A lone tryptophan, set in a helix near the C-terminus, marked the site studied here on a Toprim domain-containing protein from Pseudomonadota. Around it lay aliphatic side chains, a strand running into a proline-rich loop, and a second helix bearing an aspartate. The binder was a nanobody of 113 residues. Nothing was measured in a laboratory: the structures and the effect of every mutation were computed.

The target sequence was: MCHLLKNDKLVQANIGGRKRGCFHIIGDLSDKILICEGFATGASLHEDSGQRVVIAFDAGNLLPVAKNIRDLSPESEIIICGDNDLSGVGQTKAREAALSIGGKILIPPIPGQDWNDVLKGENHNA

The starting nanobody was: DVQLVESGGGLVQPGGSLRLSCAASESSGGDLQSAWYRQGPGEQRELVAVIYFPTKIDYADSVKGRFTISRDNAKNMVYLLMSNLRPEDTAVYYCNRNPLGPWGQGTQVTVSS

A model of the two together, with the target as the first chain:
């Protein structure tokens, strides 16, 4: 299920019809809103932080999704949780999205990681 | 946008201790993620320690139990307390909030008898 903002109103989109600016939400409204690319990464971020997480599906969609979320939540702290791609694309797209909306970025510390890798790699459940 | 200045390095004997400091020009992003990296002679830069949102801390295996990362958000400071130093800890140490950069000049730590 994919959501899209149209005329400042949240609407559902077709499951197979991913569009620019379409997103999925995990979790209830919270003080911080985390935006990331992948579903698995988003689930891990929500489980770890308890914050609302928004799935953009790919790096190129981070910017339009971030703009839509800022329109829905003008006063919230929005954090773009990007991948640490070896190519640098994930970090660049996350930085662009964050700057466009006055948000912040969060990037895994080791090249090649996404946030799912980081969160699974620690002994958090011990 | 943010400027990061590392300090506190020096020459120390094996088994010694040092406390590195990282001063930031502003708070932007430091409360979400701060990390220390190091680069030894002829080596690639490697992660040493990281503290990130909400309050998670990770260390490289080679420094676990010897190094401690901490931060003081009111002062925009990040610290690395290094204990029981070894010759292989010799490196330039850098702090960062974004692993892509920008990178500061770093602070040299030399562990030698």
């Amino acid at each position: 299920m994919c959501h899209l903002l149209k005329n400042d109103k949240l609407v559902q989109a077709n499951i197979g019809g991913r569009k620019r600016g379409c997103f999925h939400i995990i979790g209830d409204l919270s003080d911080k809103i985390l935006i990331c690319e992948g579903f698995a990464t988003g689930a891990s971020l929500h489980e770890d932080s308890g914050q609302r997480v928004v799935i953009a599906f790919d790096a190129g969609n981070l910017l339009p999704v971030a703009k839509n979320i800022r329109d829905l939540s003008p006063e919230s702290e929005i954090i773009i949780c990007g991948d640490n791609d070896l190519s640098g694309v994930g970090q660049t797209k996350a930085r662009e999205a964050a700057l466009s909306i006055g948000g912040k970025i969060l990037i895994p510390p080791i090249p090649g990681q996404d946030w799912n890798d980081v969160l699974k790699g620690e002994n958090h459940n011990a | 946008d943010v400027q990061l200045v590392e300090s506190g390095g020096g020459l120390v004997q094996p088994g010694g201790s040092l406390r590195l400091s990282c001063a930031a020009s502003e708070s932007s992003g430091g409360d979400l993620q701060s990390a220390w990296y190091r680069q030894g002679p002829g080596e690639q830069r490697e992660l040493v320690a990281v503290i990130y949102f909400p309050t998670k801390i990770d260390y490289a295996d080679s420094v676990k139990g010897r190094f401690t990362i901490s931060r003081d958000n009111a002062k925009n400071m990040v610290y690395l307390l290094m204990s029981n130093l070894r010759p292989e800890d010799t490196a330039v140490y850098y702090c960062n909030r974004n692993p892509l950069g920008p990178w500061g000049q770093g602070t040299q730590v030399t562990v030698s008898s």

Numbering was sequential along each chain, without an antibody scheme. Each round mutated the running best, which at first was the starting nanobody.

Round 1 combined Y52H in CDR2 with P99G in CDR3. Y52 had rested against target W115 and V118, and P99 against target I107 and P109. In predicted binding, the comparison gave a large advantage to the running best. The variant could not be placed reliably on the target. Both mutations removed nonpolar surface, a plausible cause, although their effects could not be separated.

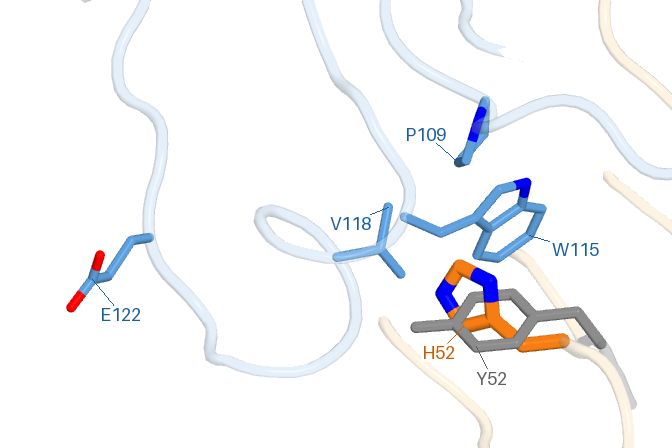
Y52H is shown beside target P109, W115, V118 and E122, with the old side chain gray, the new one orange and the target residues blue. Each close-up shows one of several predicted models, with close polar atoms joined by dashes; the text follows the consensus of the predictions, so the two can differ.

Round 2 made K56L and I57V in CDR2, where K56 had grazed target D48 and E122 and I57 had no lasting contact. When the pair was introduced, the prediction was looser binding. No dependable arrangement of the complex emerged. Removing a positive charge near two acidic residues may have contributed.

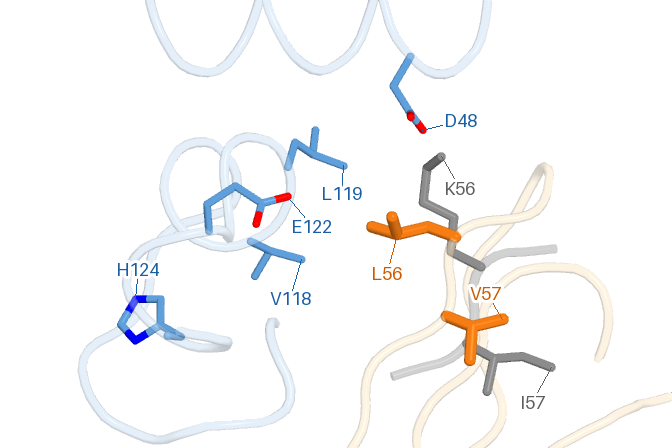
K56L and I57V are shown with target D48, V118, L119, E122 and H124.

Round 3 paired Q33H in CDR1 with L100S in CDR3. Q33 had lain against target L106 and hydrogen-bonded to the backbone of target I107, while L100 had touched target Q91. By the prediction, these mutations probably left the nanobody binding far less tightly. Its position became uncertain, perhaps because histidine could not reproduce the glutamine's hydrogen bond or because serine offered too little nonpolar surface.

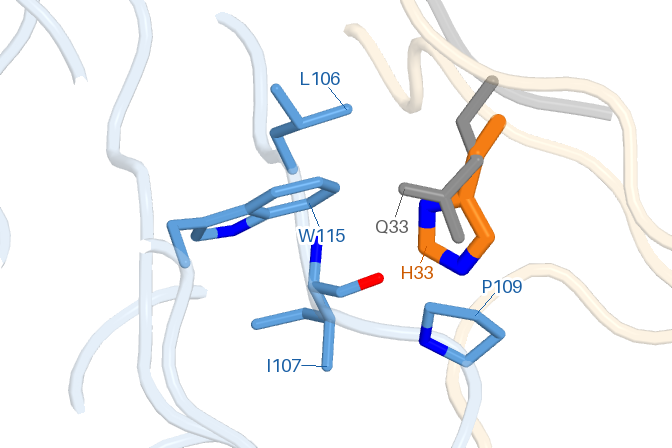
Q33H is shown with target L106, I107, P109 and W115.

Round 4 introduced P54K in CDR2 and L100I. P54 had only brushed target D48, and L100 had leaned on target Q91. As a variant of the running best, this was predicted to be a stronger binder, and both mutations were carried forward. K54 remained marginal to target D48, but I100 now met target I105, and binder N98 gained hydrogen bonds to the backbone of target I105 and I107. The β-branched isoleucine may have aligned CDR3 along that strand, though the lysine's charge could also have helped.

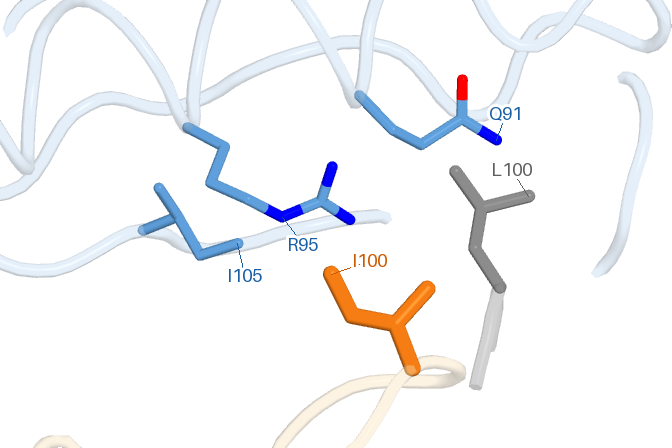
L100I is shown with target Q91, R95 and I105.

Round 5 placed R97W and P99L in CDR3. R97 had skimmed target L106, whereas P99 had nestled against target I107, P108 and P109. Set against this variant, the running best held a wide advantage in computed binding. The complex was too uncertain for contacts to be assigned. Added bulk, or loss of the proline's backbone constraint, could have disturbed the loop.

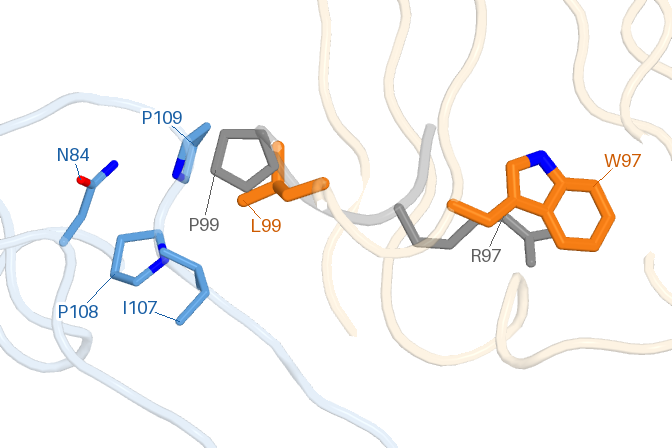
P99L and R97W are shown with target N84, I107, P108 and P109.

Round 6 tested K56Y alone, at a lysine that now lightly touched target V118. With tyrosine introduced, the modelled binding was much looser. Y56 nevertheless hydrogen-bonded to target D48 and lay against both that residue and target E122, while binder L47 lost its contact with target I110. The contacts did not readily explain so large a decline. As in round 2, a positive charge near acidic side chains was gone, which may have mattered more than the new packing.

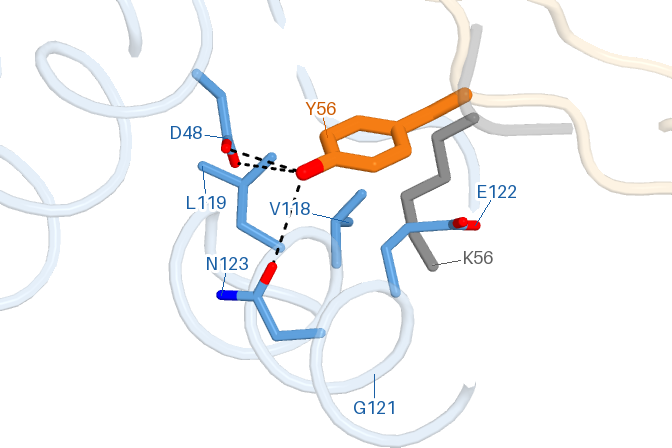
K56Y is shown with target D48, V118, L119 and E122.

Round 7 made G29L in CDR1, where the glycine had scarcely reached target E77. The computation suggested that this left the nanobody binding more tightly, and the variant became the running best. L29 settled against target I79 and K104, binder S28 gained a hydrogen bond to target K104, and binder Y52 reached target P109. The gain belonged to this one mutation, which probably covered nonpolar surface and may also have restrained a flexible loop.

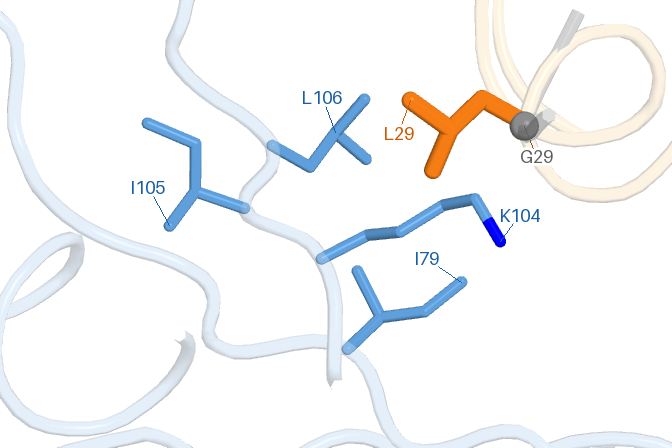
G29L is shown with target I79, K104, I105 and L106.

Round 8 made F53K in CDR2. The phenylalanine had sat among target L45, D48, S49, W115 and L119. The resulting variant was predicted to be a far weaker binder than the running best, and it found no well-defined position. The largely nonpolar pocket apparently suited an aromatic ring better than a charged amine, despite the nearby aspartate.

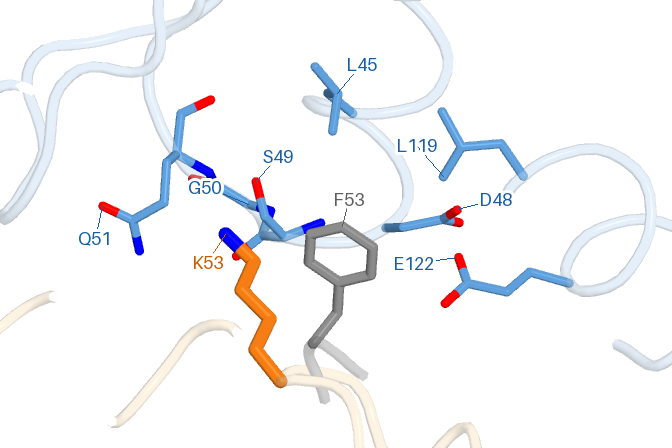
F53K is shown with the variant laid onto the earlier design's pose, near target L45, D48, S49 and L119.

Round 9 joined S28G in CDR1 to P99Y. S28 had touched and hydrogen-bonded to target K104, and P99 had fitted against target I107, P108 and P109. The advantage in predicted binding went to the running best. G28 only grazed target K32 and K104, and Y99 lay instead on target N84 and P111. Binder Y37 gained packing and a hydrogen bond to the backbone at target P109, but binder N98 lost its contact with target L106 and its bond to target I107. The larger ring may have levered CDR3 away from the strand.

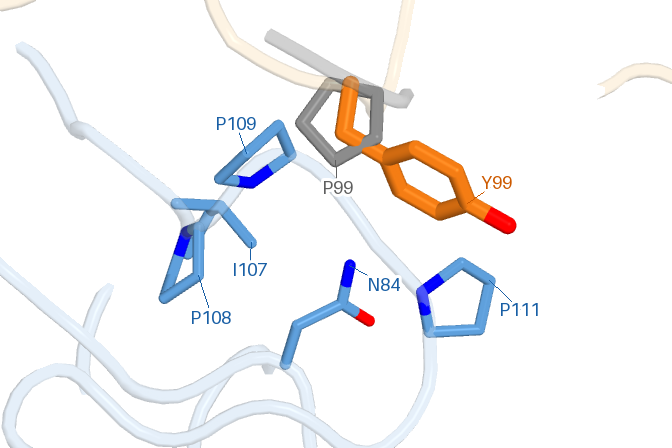
P99Y is shown with target N84, I107, P108, P109 and P111.

Round 10 combined F53A and P99F, replacing the ring in the pocket beside target W115 and the proline against target I107 to P109. Once both were introduced, much looser binding was predicted, with no trustworthy placement. Alanine presumably left the pocket underfilled, and phenylalanine may have fitted poorly where proline had been.

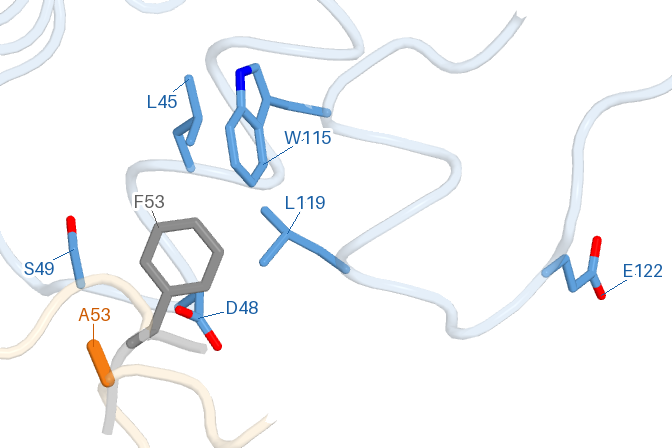
F53A is shown with target L45, D48, S49, W115 and L119.

Round 11 made S28E and N98A. S28 had bonded to target K104, while N98 had touched target L106 and bonded to the backbone on either side of it. In the prediction, the pair probably left the nanobody holding the target far less tightly. The geometry was too uncertain to show whether glutamate paired with the lysine. Alanine could not make the asparagine's side-chain hydrogen bonds, a likely cause that was never tested alone.

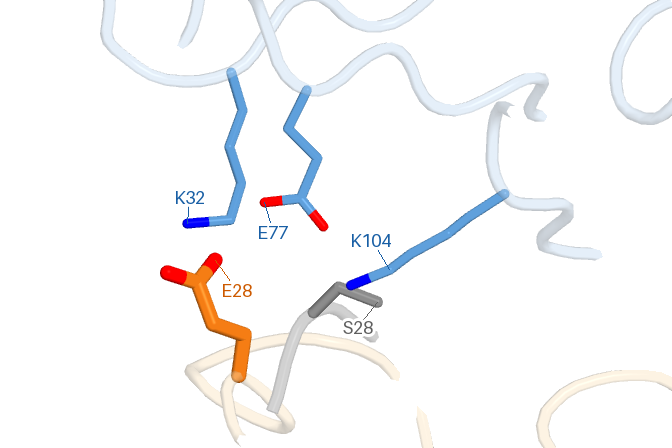
S28E is shown with target K32, E77 and K104.

Round 12 brought E26Q and S28N into CDR1. E26 had brushed target K104, the hydrogen-bond partner of S28. This variant was computed to be about as effective a binder as the running best, and it was not retained. Neither new residue kept a steady contact, binder L29 left target I79 and K104, and binder D31 lost a salt bridge to target K32. Meanwhile binder Q33, Y52 and F53 gained contacts with target W115, L119 and L34, respectively. Gains at the centre seemed to offset losses at the edge.

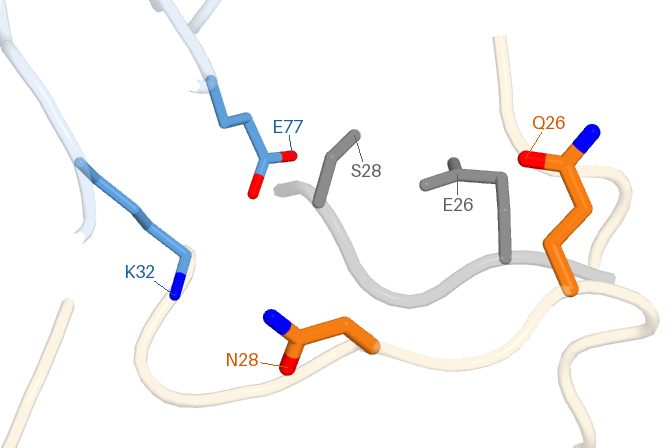
S28N and E26Q are shown with the old binder laid onto the new pose, near target K32 and E77.

Round 13 coupled Q33M with the reversion K54P. Q33 had touched target L106 and bonded to the backbone of target I107, and K54 had skirted target D48, S49 and G50. Between variant and running best, modelled binding favored the running best. M33 lay against target L106 and P109, and P54 against target D48, but the hydrogen bond from position 33 was gone. Extra packing apparently did not repay the loss of that bond, of the lysine, or of both.

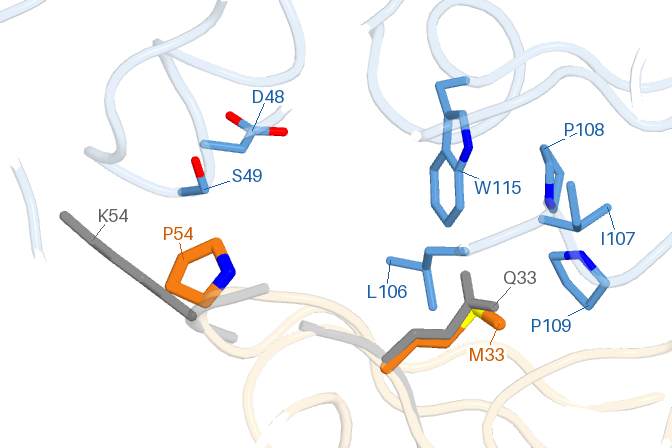
Q33M and K54P are shown with target D48, S49, L106, I107 and P109.

Round 14 made K54R and P99V. K54 had lain at the fringe of target D48 to G50, and P99 against target I107 to P109. Introducing them gave looser predicted binding. R54 remained peripheral, V99 met target I107 and P109 but missed P108, and binder S28 lost its packing against target K104. Even a small nonpolar residue seemed an imperfect substitute for proline, although the arginine may have shared responsibility.

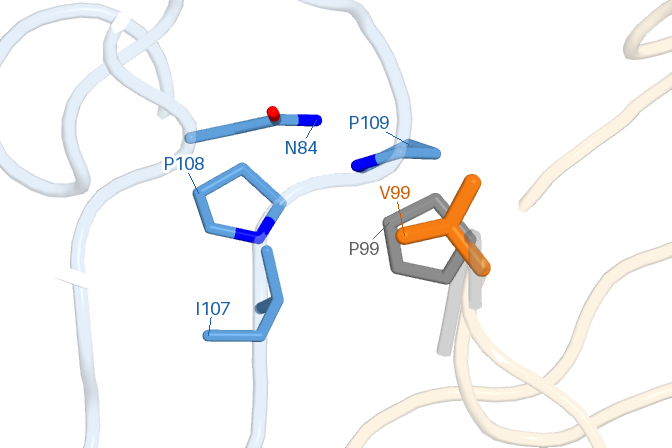
P99V is shown with target N84, I107, P108 and P109.

Round 15 altered CDR1 with L29I and L32Y. Binder L29 had covered target I79 and K104, and binder L32 had met target K32, I79 and L106. These mutations were expected to leave the nanobody binding much less tightly. I29 made no lasting contact, whereas Y32 kept the leucine's partners, added target K104 and hydrogen-bonded to target E77. Despite further gains elsewhere, binder S28 lost target K104 and binder F53 lost target L119. The bulkier tyrosine may have won its contacts by displacing its neighbours.

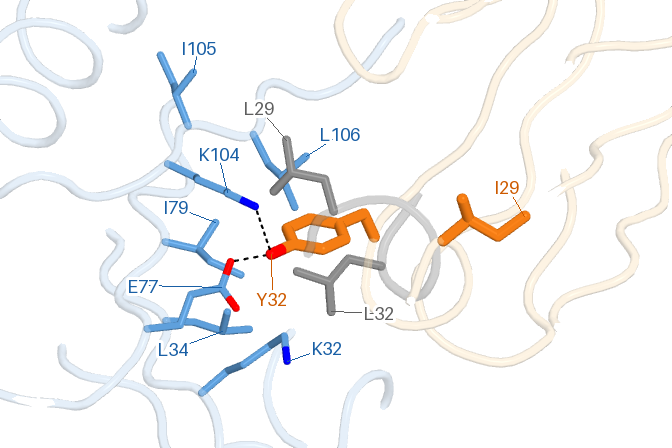
L32Y and L29I are shown with target K32, E77, I79, K104 and L106.

Round 16 combined S28N with R97Q. S28 had been bonded to target K104, and R97 had only skimmed target L106. Relative to the running best, the variant was predicted to be a stronger binder, and both mutations were kept. N28 and Q97 barely reached target K104 and L106, respectively, and binder L29 and D31 lost the same contacts as in round 12. Binder Q33 gained target W115, Y52 gained target L119, and the backbone of F53 hydrogen-bonded to target D48. Since S28N with E26Q had produced a tie, R97Q may have made the difference, perhaps by letting the nanobody settle differently, but it was not tested alone.

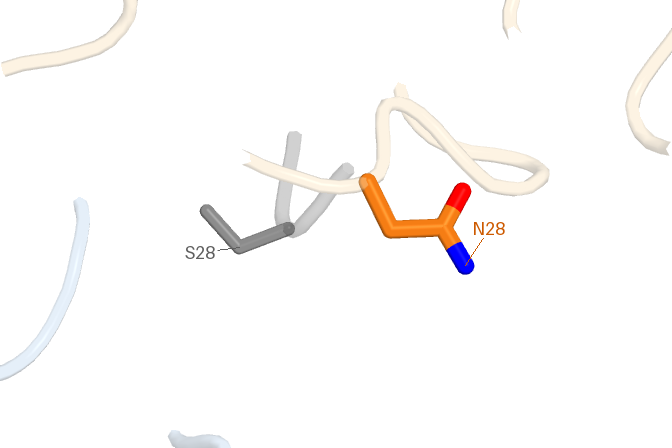
S28N is shown with the old binder laid onto the new pose, with no target residue close enough to be drawn.

Round 17 paired D58N in CDR2 with the reversion Q97R. D58 had grazed target V118 and N123, and Q97 had grazed target L106. In computed binding, the advantage lay with the running best. N58 still brushed target V118, R97 pressed against target L106, and binder K56 gained contact with target D48. These contacts did not explain the decline, which was consistent with a preference for glutamine at 97 but could equally have come from D58N.

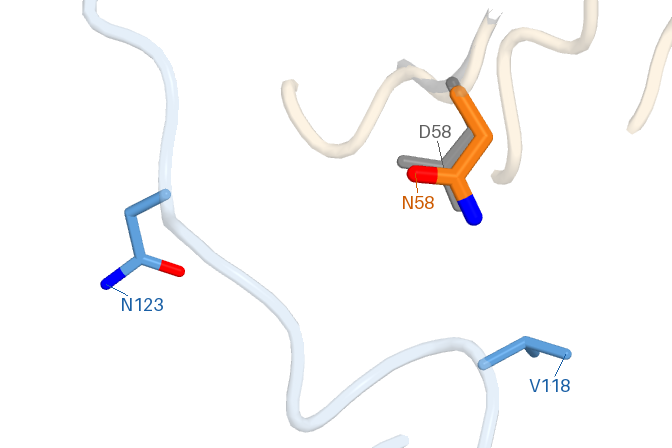
D58N is shown with target V118 and N123.

The best design overall was therefore that of round 16, carrying S28N, G29L, P54K, R97Q and L100I. It was predicted to bind far better than the starting nanobody, through a confidently modelled interface.

Its sequence was: DVQLVESGGGLVQPGGSLRLSCAASESNLGDLQSAWYRQGPGEQRELVAVIYFKTKIDYADSVKGRFTISRDNAKNMVYLLMSNLRPEDTAVYYCNQNPIGPWGQGTQVTVSS

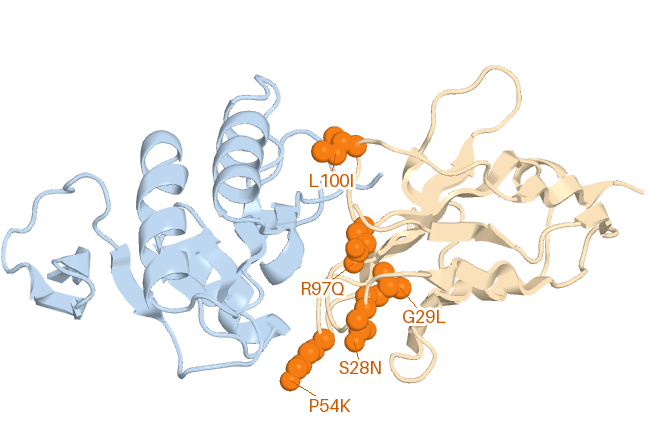
The whole final complex is shown with the target pale blue, the binder pale orange and the side chains that differ from the start as orange spheres.

Taken together, the predictions favored a binder that covered the nonpolar surface around target W115 and hydrogen-bonded to the backbone of the adjoining strand and loop. Aromatic residues at binder 52 and 53 served the first purpose, and the amide side chains of Q33 and N98 served the second, while P99 matched target I107 to P109. Binder L32, L47 and V50 supplied further aliphatic packing, and binder residues 53 to 56 surrounded target D48 with hydrogen bonds, mostly from their backbone. The predictions also favored lysine at 56 and leucine over glycine at 29, although that leucine's packing did not persist. Binder K54 with I100, and N28 with Q97, were supported only as pairs.

The changes to avoid were a charge or a small side chain at binder 53, loss of the lysine at 56, replacement of Y52, P99 or the two backbone-binding amides, and added bulk at 32, with the caution that most of this evidence came from double mutations. New contacts alone were a poor guide: predicted binding improved only when the central residues were preserved and positions around them were adjusted.